# Reading a nanobody interface, one mutation at a time

The target is a DUF6916 domain-containing protein from Acidobacteriota, and the binder is a nanobody, a single antibody domain that meets its target mainly through three loops: CDR1, CDR2 and CDR3. Everything below, structures and effects alike, comes from a structural model; the effects are likely, but nobody has verified them in the laboratory.

Target sequence: MLDTLNYEELAAQVNTKFLVTEMADPFELELIEATERRITPSQEVFSLIFLGPKDLLLPQRMYQLAHARLGDGVLFLVPIEHSETGVKYEAAFNRLINPADFKRD

Starting nanobody sequence: QVQLVESGGGLVQPGGSLRLSCAASGSIERLLVVGWYRQAPGEQRESVASMNRYGGIAYADSVKGRFTISRDNAKNTVALQMNSLKPEDTAVYYCHAYDVRRGEIENYWGQGTQVTVSS

This is the structural model for those sequences.
Amino acid sequence: MLDTLNYEELAAQVNTKFLVTEMADPFELELIEATERRITPSQEVFSLIFLGPKDLLLPQRMYQLAHARLGDGVLFLVPIEHSETGVKYEAAFNRLINPADFKRD
Amino acid sequence: QVQLVESGGGLVQPGGSLRLSCAASGSIERLLVVGWYRQAPGEQRESVASMNRYGGIAYADSVKGRFTISRDNAKNTVALQMNSLKPEDTAVYYCHAYDVRRGEIENYWGQGTQVTVSS
């Protein structure tokens, strides 16, 4: 499941392509960045940035994606930039950290 | 390799029904998207209905409420139930699917089955 993979697994696939499988024809997004992971006392936070075609804007919502190595999953995509090179989308991850991990005395 | 074979086409009167079936030679469960396209003479091929591996379904606006796509993993088939048929539904209907193998998209097409809606 894409949404349950750890940061390292996702970041290793920067510069690879994901498919939006909600369309009859293949629709490709390229993972172009995994942002620097930030750890707070209760959360792990990072984003994946995808680049898609300039000629079709995906509205903000959940999308079913597939990746040849990582498998399938649903990610919430937000368009954040539209330029001549394409449309950028953000999938933000905000994950709870196990409370037991912060008790280091 | 996946081979797709359509059946169930034919001649039907307006308002009638037909059920198309697509048999796959490989496991249909491994395909990312399966579905149906159609092409009338002199027209571009258009998507009619599709279903992804997660169960997401999409229909062309012109067929919503009249057509239903379904999948039978045990029989390794995809079906298109076509109700309330209109003359404008006349076309060759193609089964289509794709998956990803070794990082490359692989598309599979059937040979097509003719549907004719005429009085």
């Amino acid at each position: 499941m894409l949404d349950t993979l750890n940061y390292e697994e996702l970041a290793a696939q920067v510069n690879t392509k994901f498919l939006v499988t909600e369309m009859a024809d293949p629709f490709e997004l390229e993972l172009i960045e995994a942002t620097e992971r930030r750890i707070t006392p209760s959360q792990e936070v990072f984003s994946l940035i995808f680049l898609g075609p300039k000629d079709l804007l995906l509205p903000q919502r959940m999308y079913q994606l597939a990746h040849a190595r990582l498998g399938d999953g649903v990610l919430f995509l937000v368009p954040i930039e539209h330029s001549e090179t394409g449309v950028k989308y953000e999938a933000a991850f905000n994950r709870l950290i196990n409370p037991a991990d912060f008790k280091r005395d | 390799q996946v081979q797709l074979v359509e059946s169930g086409g034919g001649l039907v009167q307006p308002g009638g029904s037909l059920r198309l079936s697509c048999a796959a030679s490989g496991s249909i469960e491994r395909l990312l998207v399966v579905g149906w396209y159609r092409q009338a003479p002199g027209e571009q091929r258009e998507s009619v209905a599709s279903m992804n591996r997660y169960g997401g379904i999409a229909y062309a606006d012109s067929v919503k409420g009249r057509f239903t796509i379904s999948r039978d993993n045990a029989k390794n088939t995809v079906a298109l139930q076509m109700n309330s048929l209109k003359p404008e539904d006349t076309a060759v209907y193609y089964c289509h699917a794709y998956d990803v193998r070794r990082g490359e998209i692989e598309n599979y097409w059937g040979q097509g089955t003719q549907v004719t809606v005429s009085s």

Residues are numbered sequentially along each chain, so the nanobody numbers do not follow a standard antibody scheme.

## The site before any change

The modelled site on the target combines strand residues, including Leu19, Gln64, Ala66 and Asp72, with loop residues such as Thr21, Met23, Ala24, Asp25, Pro26 and Arg69. It offers greasy patches beside charged and polar groups.

In the starting nanobody, CDR1 places Leu32 and Val33 near the target's Thr21. In CDR2, Ser50 touches Ala24, Asn52 hydrogen-bonds to the backbone of Thr21, Arg53 forms a salt bridge with Asp72, and Tyr54 lies against Gln64. In CDR3, Val100 and Ile105 both reach Leu19, while Tyr98 hydrogen-bonds to the backbone of Met23. The framework residue Tyr37 hydrogen-bonds to Asp25.

Each step below changes the baseline, meaning the best design so far. Try to answer each question before reading on.

## CDR3 at the Leu19 patch

The first step pairs Ala58Gly in CDR2 with Ile105Tyr in CDR3. Does Ala58Gly + Ile105Tyr favour or disfavour binding to the target?

Prediction: it disfavours binding, by a large margin, so the baseline stays as it is. Ile105 of the binder begins in contact with the target's Leu19, Pro26 and Glu28, while Ala58 only grazes Glu22. The model finds no reliable placement for the double mutant, so its new contacts cannot be read. One possible reason is that tyrosine brings extra bulk and a polar hydroxyl to a spot that held a compact, greasy side chain. The two mutations are not separated here, so the loss cannot be assigned to either.

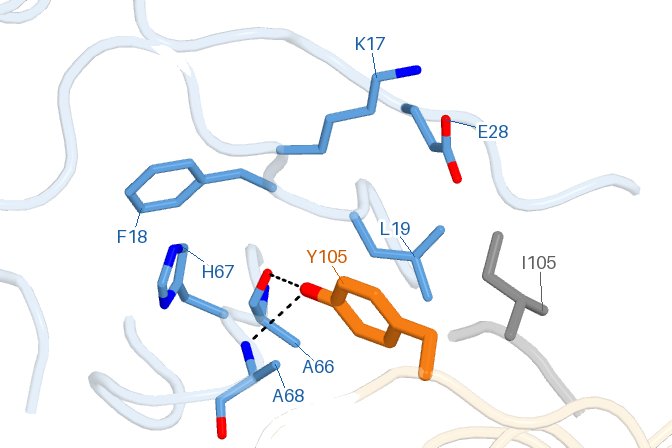
Close-up of Ile105Tyr, with the old side chain in gray, the new one in orange and target residues including Leu19, Glu28 and Ala68 in blue. Dashes in these pictures mark polar contacts in a single prediction; the description keeps to bonds found in a majority of the models.

The next step joins Ser50Tyr in CDR2 to Ile105Asn in CDR3. Does Ser50Tyr + Ile105Asn hurt the nanobody's binding?

Prediction: yes, it hurts binding severely, and the baseline is kept. Ser50 starts against the target's Ala24, and Ile105 against Leu19, Pro26 and Glu28. Again the model cannot place the variant dependably. Asparagine is polar and probably a poor substitute for isoleucine beside Leu19 and Pro26. Tyrosine at position 50 is also much larger than serine, and this pair does not reveal which change costs more.

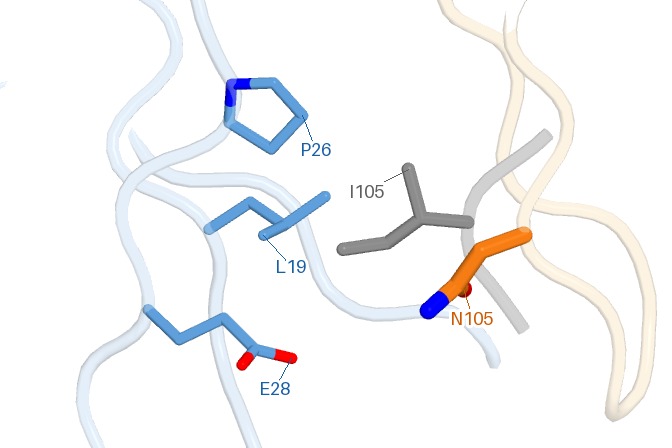
Close-up of Ile105Asn, with the variant laid onto the earlier design's pose near target residues Leu19, Pro26 and Glu28.

## CDR1 and the Arg69 side of CDR3

Now Ile28Val in CDR1 is combined with Gly103Asp in CDR3. With respect to the target, does the Ile28Val + Gly103Asp variant bind more tightly than the baseline?

Prediction: yes, it binds more tightly, a plain gain, and both mutations carry forward. Gly103 of the binder has only a slight contact with the target's Ala68. Asp103 instead packs against Arg69 and forms a salt bridge with it. Opposite charges attract, so this new pairing is a likely contributor. Residue 28 has no steady target contact before or after, and its share of the gain is unresolved.

The whole binder also shifts. Leu32 trades Thr21 for Leu19, Val33 adds Pro26, and Tyr37 now packs on Asp25 rather than Ala24. Tyr98 gives up its hydrogen bond to the backbone of Met23.

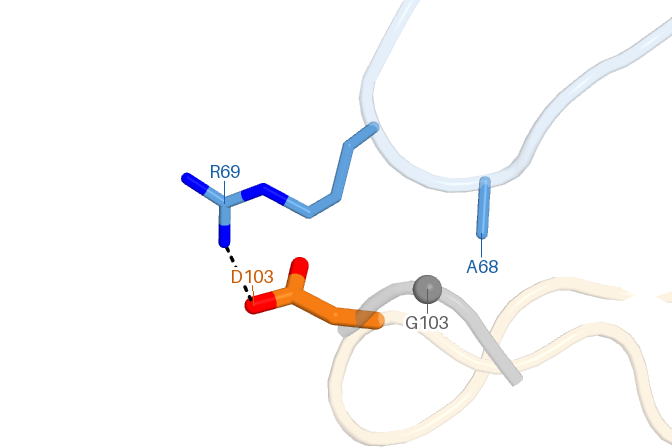
Close-up of Gly103Asp, with the old binder laid onto the new pose beside target residues Ala68 and Arg69.

From this new baseline, Val33Pro in CDR1 is tried together with Val100Ala in CDR3. Which better describes the Val33Pro + Val100Ala variant: a stronger binder than the baseline, or a weaker one?

Prediction: a weaker one, by a large margin, so both valines remain. Val33 packs on the target's Thr21 and Pro26, and Val100 now packs on Ala68. The model gives no trustworthy placement for the variant. Proline restricts the backbone and alanine offers less greasy surface than valine, so either change could plausibly contribute. The step does not divide the blame.

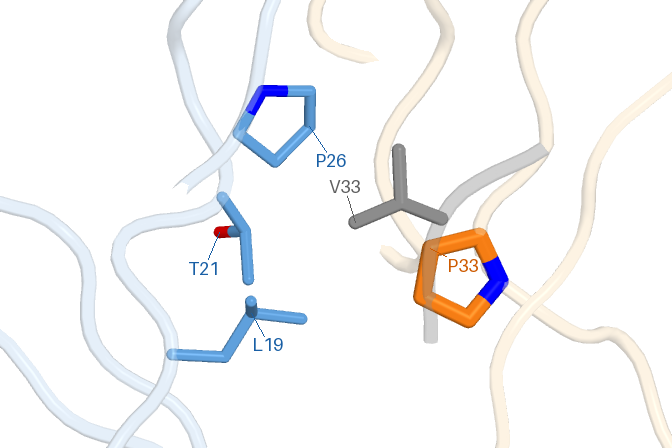
Close-up of Val33Pro, with the variant laid onto the earlier design's pose near target residues Leu19, Thr21 and Pro26.

## The start of CDR2, beside Met23 and Ala24

Here a single mutation, Ser50Ala, removes one hydroxyl group. Is it bad news for binding?

Prediction: yes, binding suffers, a plain loss, and the baseline keeps Ser50. In that baseline, the serine side chain hydrogen-bonds to the backbone of the target's Met23 and packs on Ala24. Alanine keeps the packing but cannot make the side-chain hydrogen bond, which may account for part of the loss.

The pose also moves. Tyr98 picks up a hydrogen bond to the backbone of Met23 and packs on Asp25, while Leu32 returns from Leu19 to Thr21. Val33 loses Pro26, and Tyr37 loses its packing on Asp25.

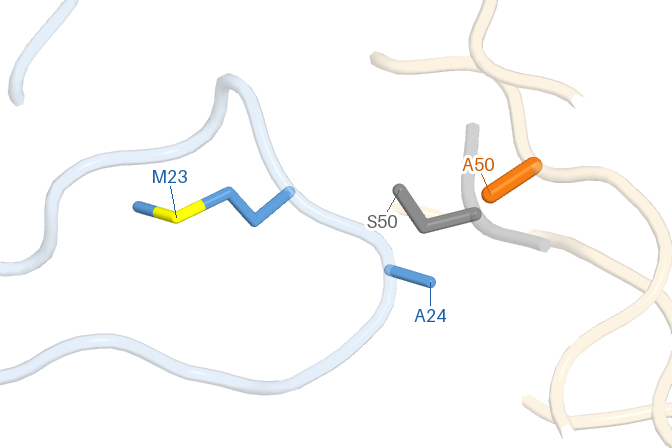
Close-up of Ser50Ala beside target residues Met23 and Ala24.

The same mutation now comes with a partner in CDR3, Asn107Ser. Does Ser50Ala + Asn107Ser favour or disfavour binding to the target?

Prediction: it favours binding, a plain gain, and both mutations join the baseline. Ala50 again keeps Ala24 and gives up the hydrogen bond to Met23's backbone. Since Ser50Ala alone is predicted to weaken binding, Asn107Ser makes the difference when Ala50 is present. Yet residue 107 has no steady contact with the target in either form, so the contacts do not explain the benefit. Asn107Ser with Ser50 still in place remains untested.

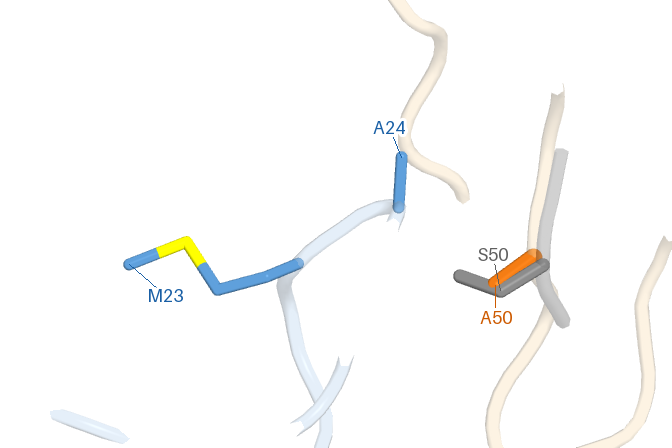
Close-up of Ser50Ala, from the variant that also carries Asn107Ser, beside target residues Met23 and Ala24.

## Position 105 again, by itself

Ile105 now packs on the target's Leu19 alone. Does Ile105Trp, a change to a much larger aromatic side chain, hurt the nanobody's binding?

Prediction: yes, it hurts binding severely, so isoleucine stays. This happens even though Trp105 touches far more of the target: Lys17, Phe18, Leu19, Glu28, His67 and Ala68. Asn52 also gains a hydrogen bond to Gln64. More contacts, then, do not guarantee a better prediction. The contact list does not show what is lost; tryptophan's bulk may be costly to accommodate here.

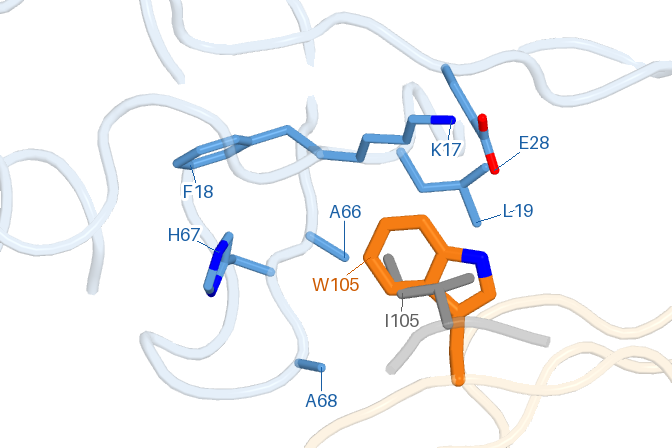
Close-up of Ile105Trp among target residues including Lys17, Leu19, Glu28 and His67.

## The middle of CDR2, beside Gln64 and Asp72

This step pairs Tyr54Gln in CDR2 with Val100Met in CDR3. With respect to the target, does the Tyr54Gln + Val100Met variant bind more tightly than the baseline?

Prediction: no, binding is essentially unchanged, and the baseline is not replaced. Tyr54 packs on the target's Gln64 and Asp72 and hydrogen-bonds to Asp72; Gln54 does the same. Val100 and Met100 both pack on Ala68. The preserved contacts fit the neutral result, though opposing small effects could also be hidden in the pair.

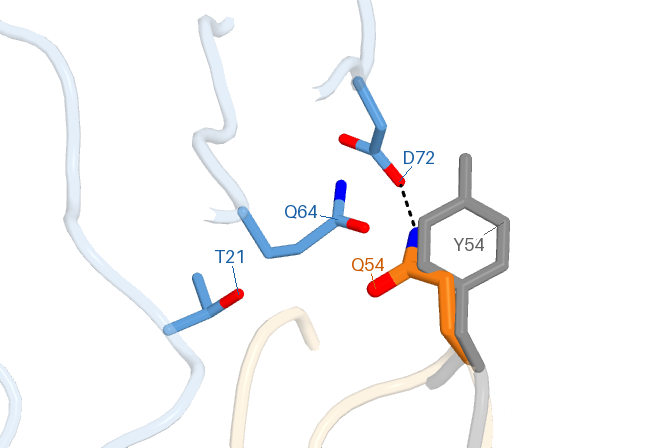
Close-up of Tyr54Gln beside target residues Thr21, Gln64 and Asp72.

Position 54 is next changed alone, to a greasy side chain with no hydrogen-bonding group. Which better describes the Tyr54Leu variant: a stronger binder than the baseline, or a weaker one?

Prediction: a stronger binder, by a large margin, and Leu54 enters the baseline. The hydrogen bond to the target's Asp72 disappears, but Leu54 packs on Met1, Gln64, Asp72 and Gly73. Nearby, Asn52 gains a hydrogen bond to Gln64, and Arg53 adds packing on Asp72. A likely reason is that leucine's greasy side chain suits the newly reached Met1 better than tyrosine's polar-tipped ring.

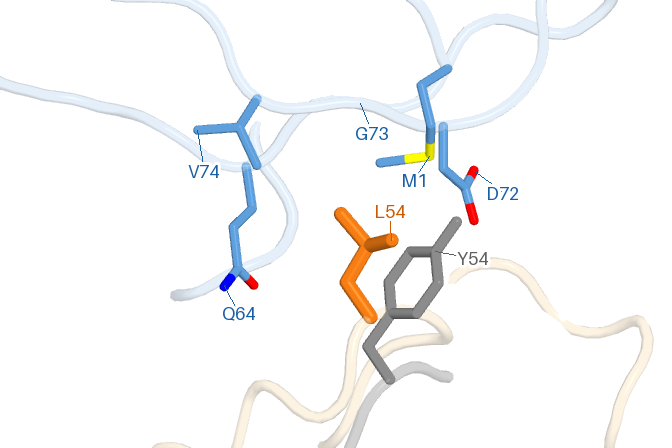
Close-up of Tyr54Leu among target residues Met1, Gln64, Asp72, Gly73 and Val74.

Two CDR2 positions now change together: Ala50Ser, which restores the original serine, and Leu54Asn. Is Ala50Ser + Leu54Asn bad news for binding?

Prediction: yes, binding suffers badly, and the baseline keeps Ala50 and Leu54. On paper the variant gains polar contacts: Ser50 recovers its hydrogen bond to the backbone of Met23, and Asn54 hydrogen-bonds to Gln64 and Asp72. But position 54 loses its packing, including that on Met1 and Gly73. Asn52 loses its bond to Gln64, and Arg53 its packing on Asp72, while Leu32 gains Leu19. The lost greasy contact at position 54 is a plausible cause, although the pair leaves each mutation's share open.

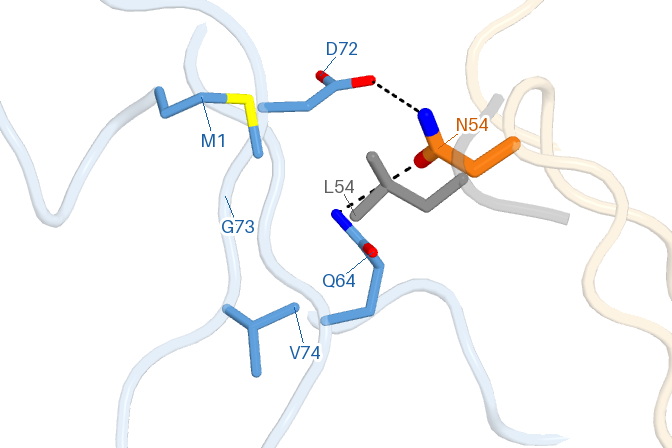
Close-up of Leu54Asn among target residues Met1, Gln64, Asp72, Gly73 and Val74.

A little further along CDR2, Gly56Ala adds a single methyl group. Does it favour or disfavour binding to the target?

Prediction: it does neither, and the baseline stands. Gly56 has only a marginal contact with the target's Gln64, whereas Ala56 packs on Glu22. This small new contact beside a charged residue apparently brings little net benefit.

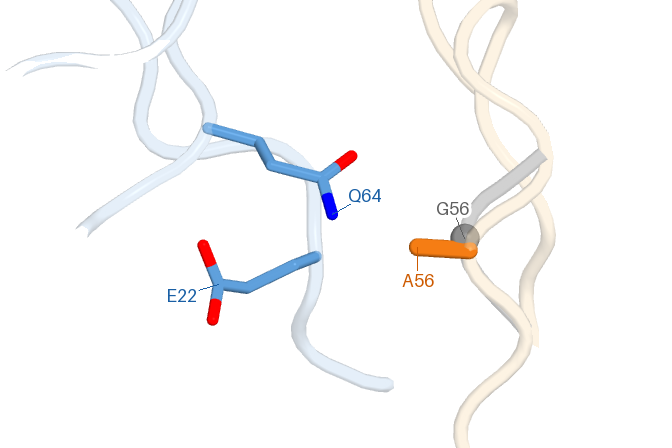
Close-up of Gly56Ala beside target residues Glu22 and Gln64.

Next, Leu54Gln is combined with Asp99Gly in CDR3. Does Leu54Gln + Asp99Gly hurt the nanobody's binding?

Prediction: yes, it hurts binding, a plain loss, so the baseline is unchanged. Gln54 keeps packing on Gln64 and hydrogen-bonds to Asp72, but gives up Met1 and Gly73. Asn52 again loses Gln64, Arg53 loses its packing on Asp72, and Ile105 loses Leu19; Leu32 gains Leu19. Replacing a greasy side chain with a polar one probably contributes. Residue 99 has no steady target contact in either form, so its effect is unclear.

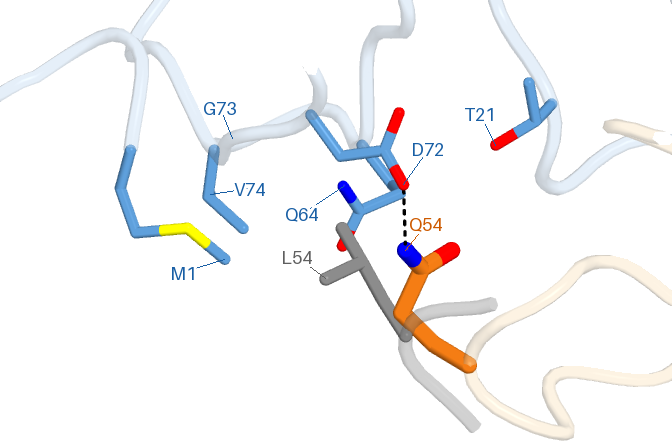
Close-up of Leu54Gln among target residues including Met1, Gln64, Asp72 and Gly73.

## Where CDR1 and CDR2 meet the target together

Leu32 in CDR1 now packs on the target's Ala66. Asn52 in CDR2 packs on Thr21 and hydrogen-bonds to its backbone and side chain, as well as to Gln64. With respect to the target, does the Leu32Tyr + Asn52Tyr variant bind more tightly than the baseline?

Prediction: no; binding is much weaker, and both original residues stay. Tyr32 touches Leu19 and Ala66. Tyr52 packs on Thr21 and Pro26 and hydrogen-bonds to the backbone of Met23, but Asn52's bonds to Thr21 and Gln64 are gone. Arg53 loses both its packing and its salt bridge with Asp72, and Val33 loses Thr21, while Ile105 gains Lys17. Losing the attraction between opposite charges at Arg53 and Asp72 is one likely cost.

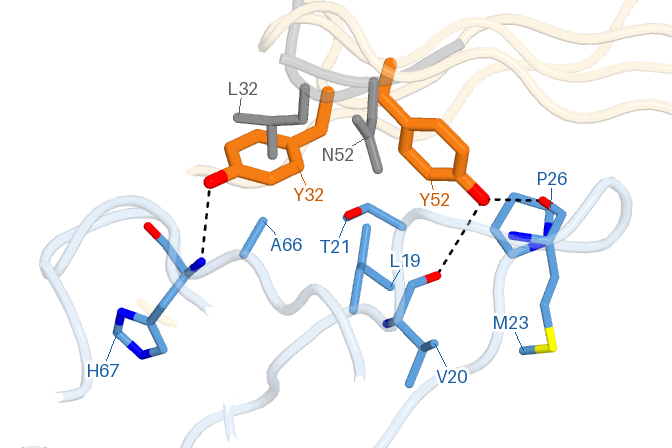
Close-up of Leu32Tyr and Asn52Tyr among target residues including Leu19, Thr21, Met23 and Ala66.

The same two positions are changed again, this time to Leu32Lys + Asn52Ile. Which better describes this variant: a stronger binder than the baseline, or a weaker one?

Prediction: a weaker one, by a large margin, so the baseline holds. The model offers no dependable placement to compare. Lysine puts a charge where leucine meets Ala66, and isoleucine's side chain cannot form the hydrogen bonds that Asn52 makes to Thr21 and Gln64. Both are plausible costs, but they are not separated.

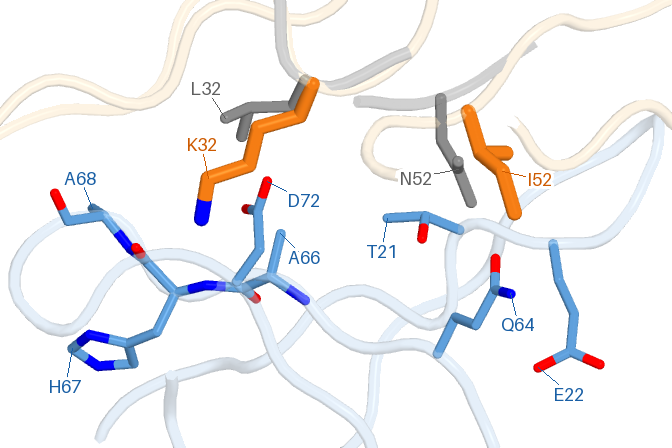
Close-up of Leu32Lys and Asn52Ile, with the variant laid onto the earlier design's pose near target residues including Thr21, Gln64 and Ala66.

Position 54 now returns to its starting residue while its CDR2 neighbour grows: Leu54Tyr + Ala58Leu. Is this pair bad news for binding?

Prediction: yes, binding suffers badly, and neither mutation is kept. Tyr54 hydrogen-bonds to and packs on Asp72, but loses Met1, Gln64 and Gly73. Leu58 retains Ala58's contacts with Met23 and Ala24 and adds Glu22. Asn52 loses its hydrogen bonds to the Thr21 side chain and Gln64, and Arg53 its packing on Asp72; Leu32 gains Leu19. The loss agrees with the earlier benefit of Tyr54Leu, but what Leu58 contributes is unknown.

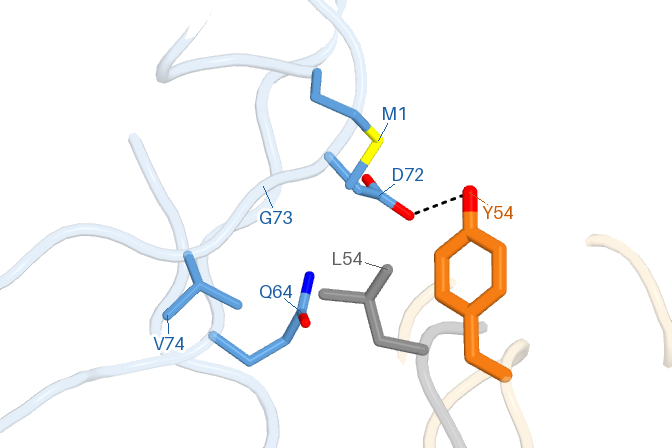
Close-up of Leu54Tyr among target residues Met1, Gln64, Asp72, Gly73 and Val74.

Leu32Tyr is now tested without a partner. Does it favour or disfavour binding to the target?

Prediction: it disfavours binding, a plain loss, so Leu32 stays. Tyr32 keeps the target's Ala66 and adds Asp72, but Leu54 loses its packing on Met1. Tyrosine's larger, more polar side chain may disturb this greasy neighbourhood. The loss is smaller than when Asn52Tyr is also present, which suggests that the mutation at position 52 carries a cost of its own.

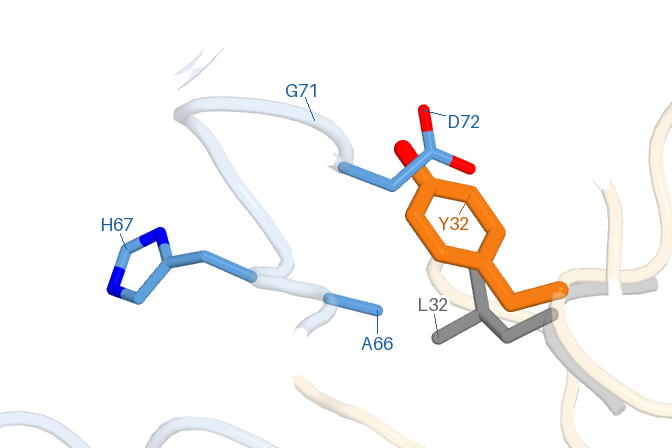
Close-up of Leu32Tyr among target residues Ala66, His67, Gly71 and Asp72.

## The complete interface

The best design overall is the baseline established by Tyr54Leu. It carries Ile28Val, Ser50Ala, Tyr54Leu, Gly103Asp and Asn107Ser, and its predicted binding is far stronger than that of the starting nanobody.

Final nanobody sequence: QVQLVESGGGLVQPGGSLRLSCAASGSVERLLVVGWYRQAPGEQRESVAAMNRLGGIAYADSVKGRFTISRDNAKNTVALQMNSLKPEDTAVYYCHAYDVRRDEIESYWGQGTQVTVSS

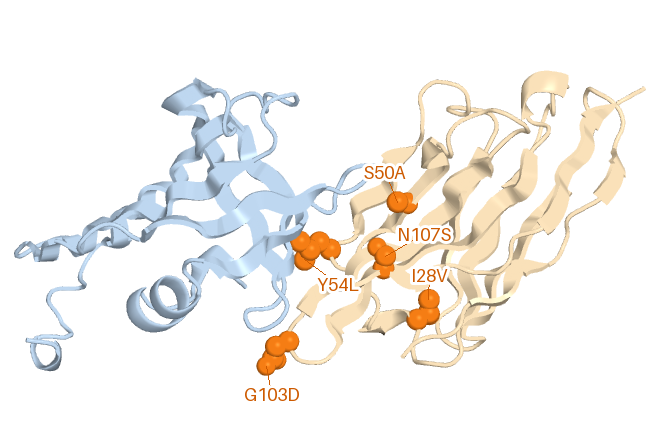
The whole final complex, with the target in pale blue, the binder in pale orange and the side chains that differ from the start shown as orange spheres.

## What this target wants from a binder

The predictions favor a greasy, non-aromatic side chain at position 54. Leucine there reaches the target's Met1 and Gly73 as well as Gln64 and Asp72, and every polar or tyrosine replacement tried is predicted to cost binding, though all came with partners. Beside it, the predictions favor keeping Asn52, which hydrogen-bonds to Thr21 and Gln64, and Arg53, whose positive charge pairs with Asp72.

At position 32, leucine suits Ala66 better than tyrosine; lysine also looks unfavorable, but was tested only in a pair. At position 105, isoleucine is favored beside Leu19. Tryptophan fails on its own despite its many contacts, while tyrosine and asparagine fail in pairs. Val33 is worth keeping near Thr21 and Pro26, with the caution that proline was never tested alone. Position 100 appears to accept valine or methionine against Ala68, and alanine's effect there is unresolved.

A negative charge at position 103 is a sensible match for Arg69, although its gain arrived together with Ile28Val. At position 50, alanine is favored only alongside Ser107, a reminder that a residue without target contact can still matter. Above all, the predictions advise against judging a mutation by counting contacts: what counts is whether the new side chain suits its surroundings and leaves its neighbours' contacts intact.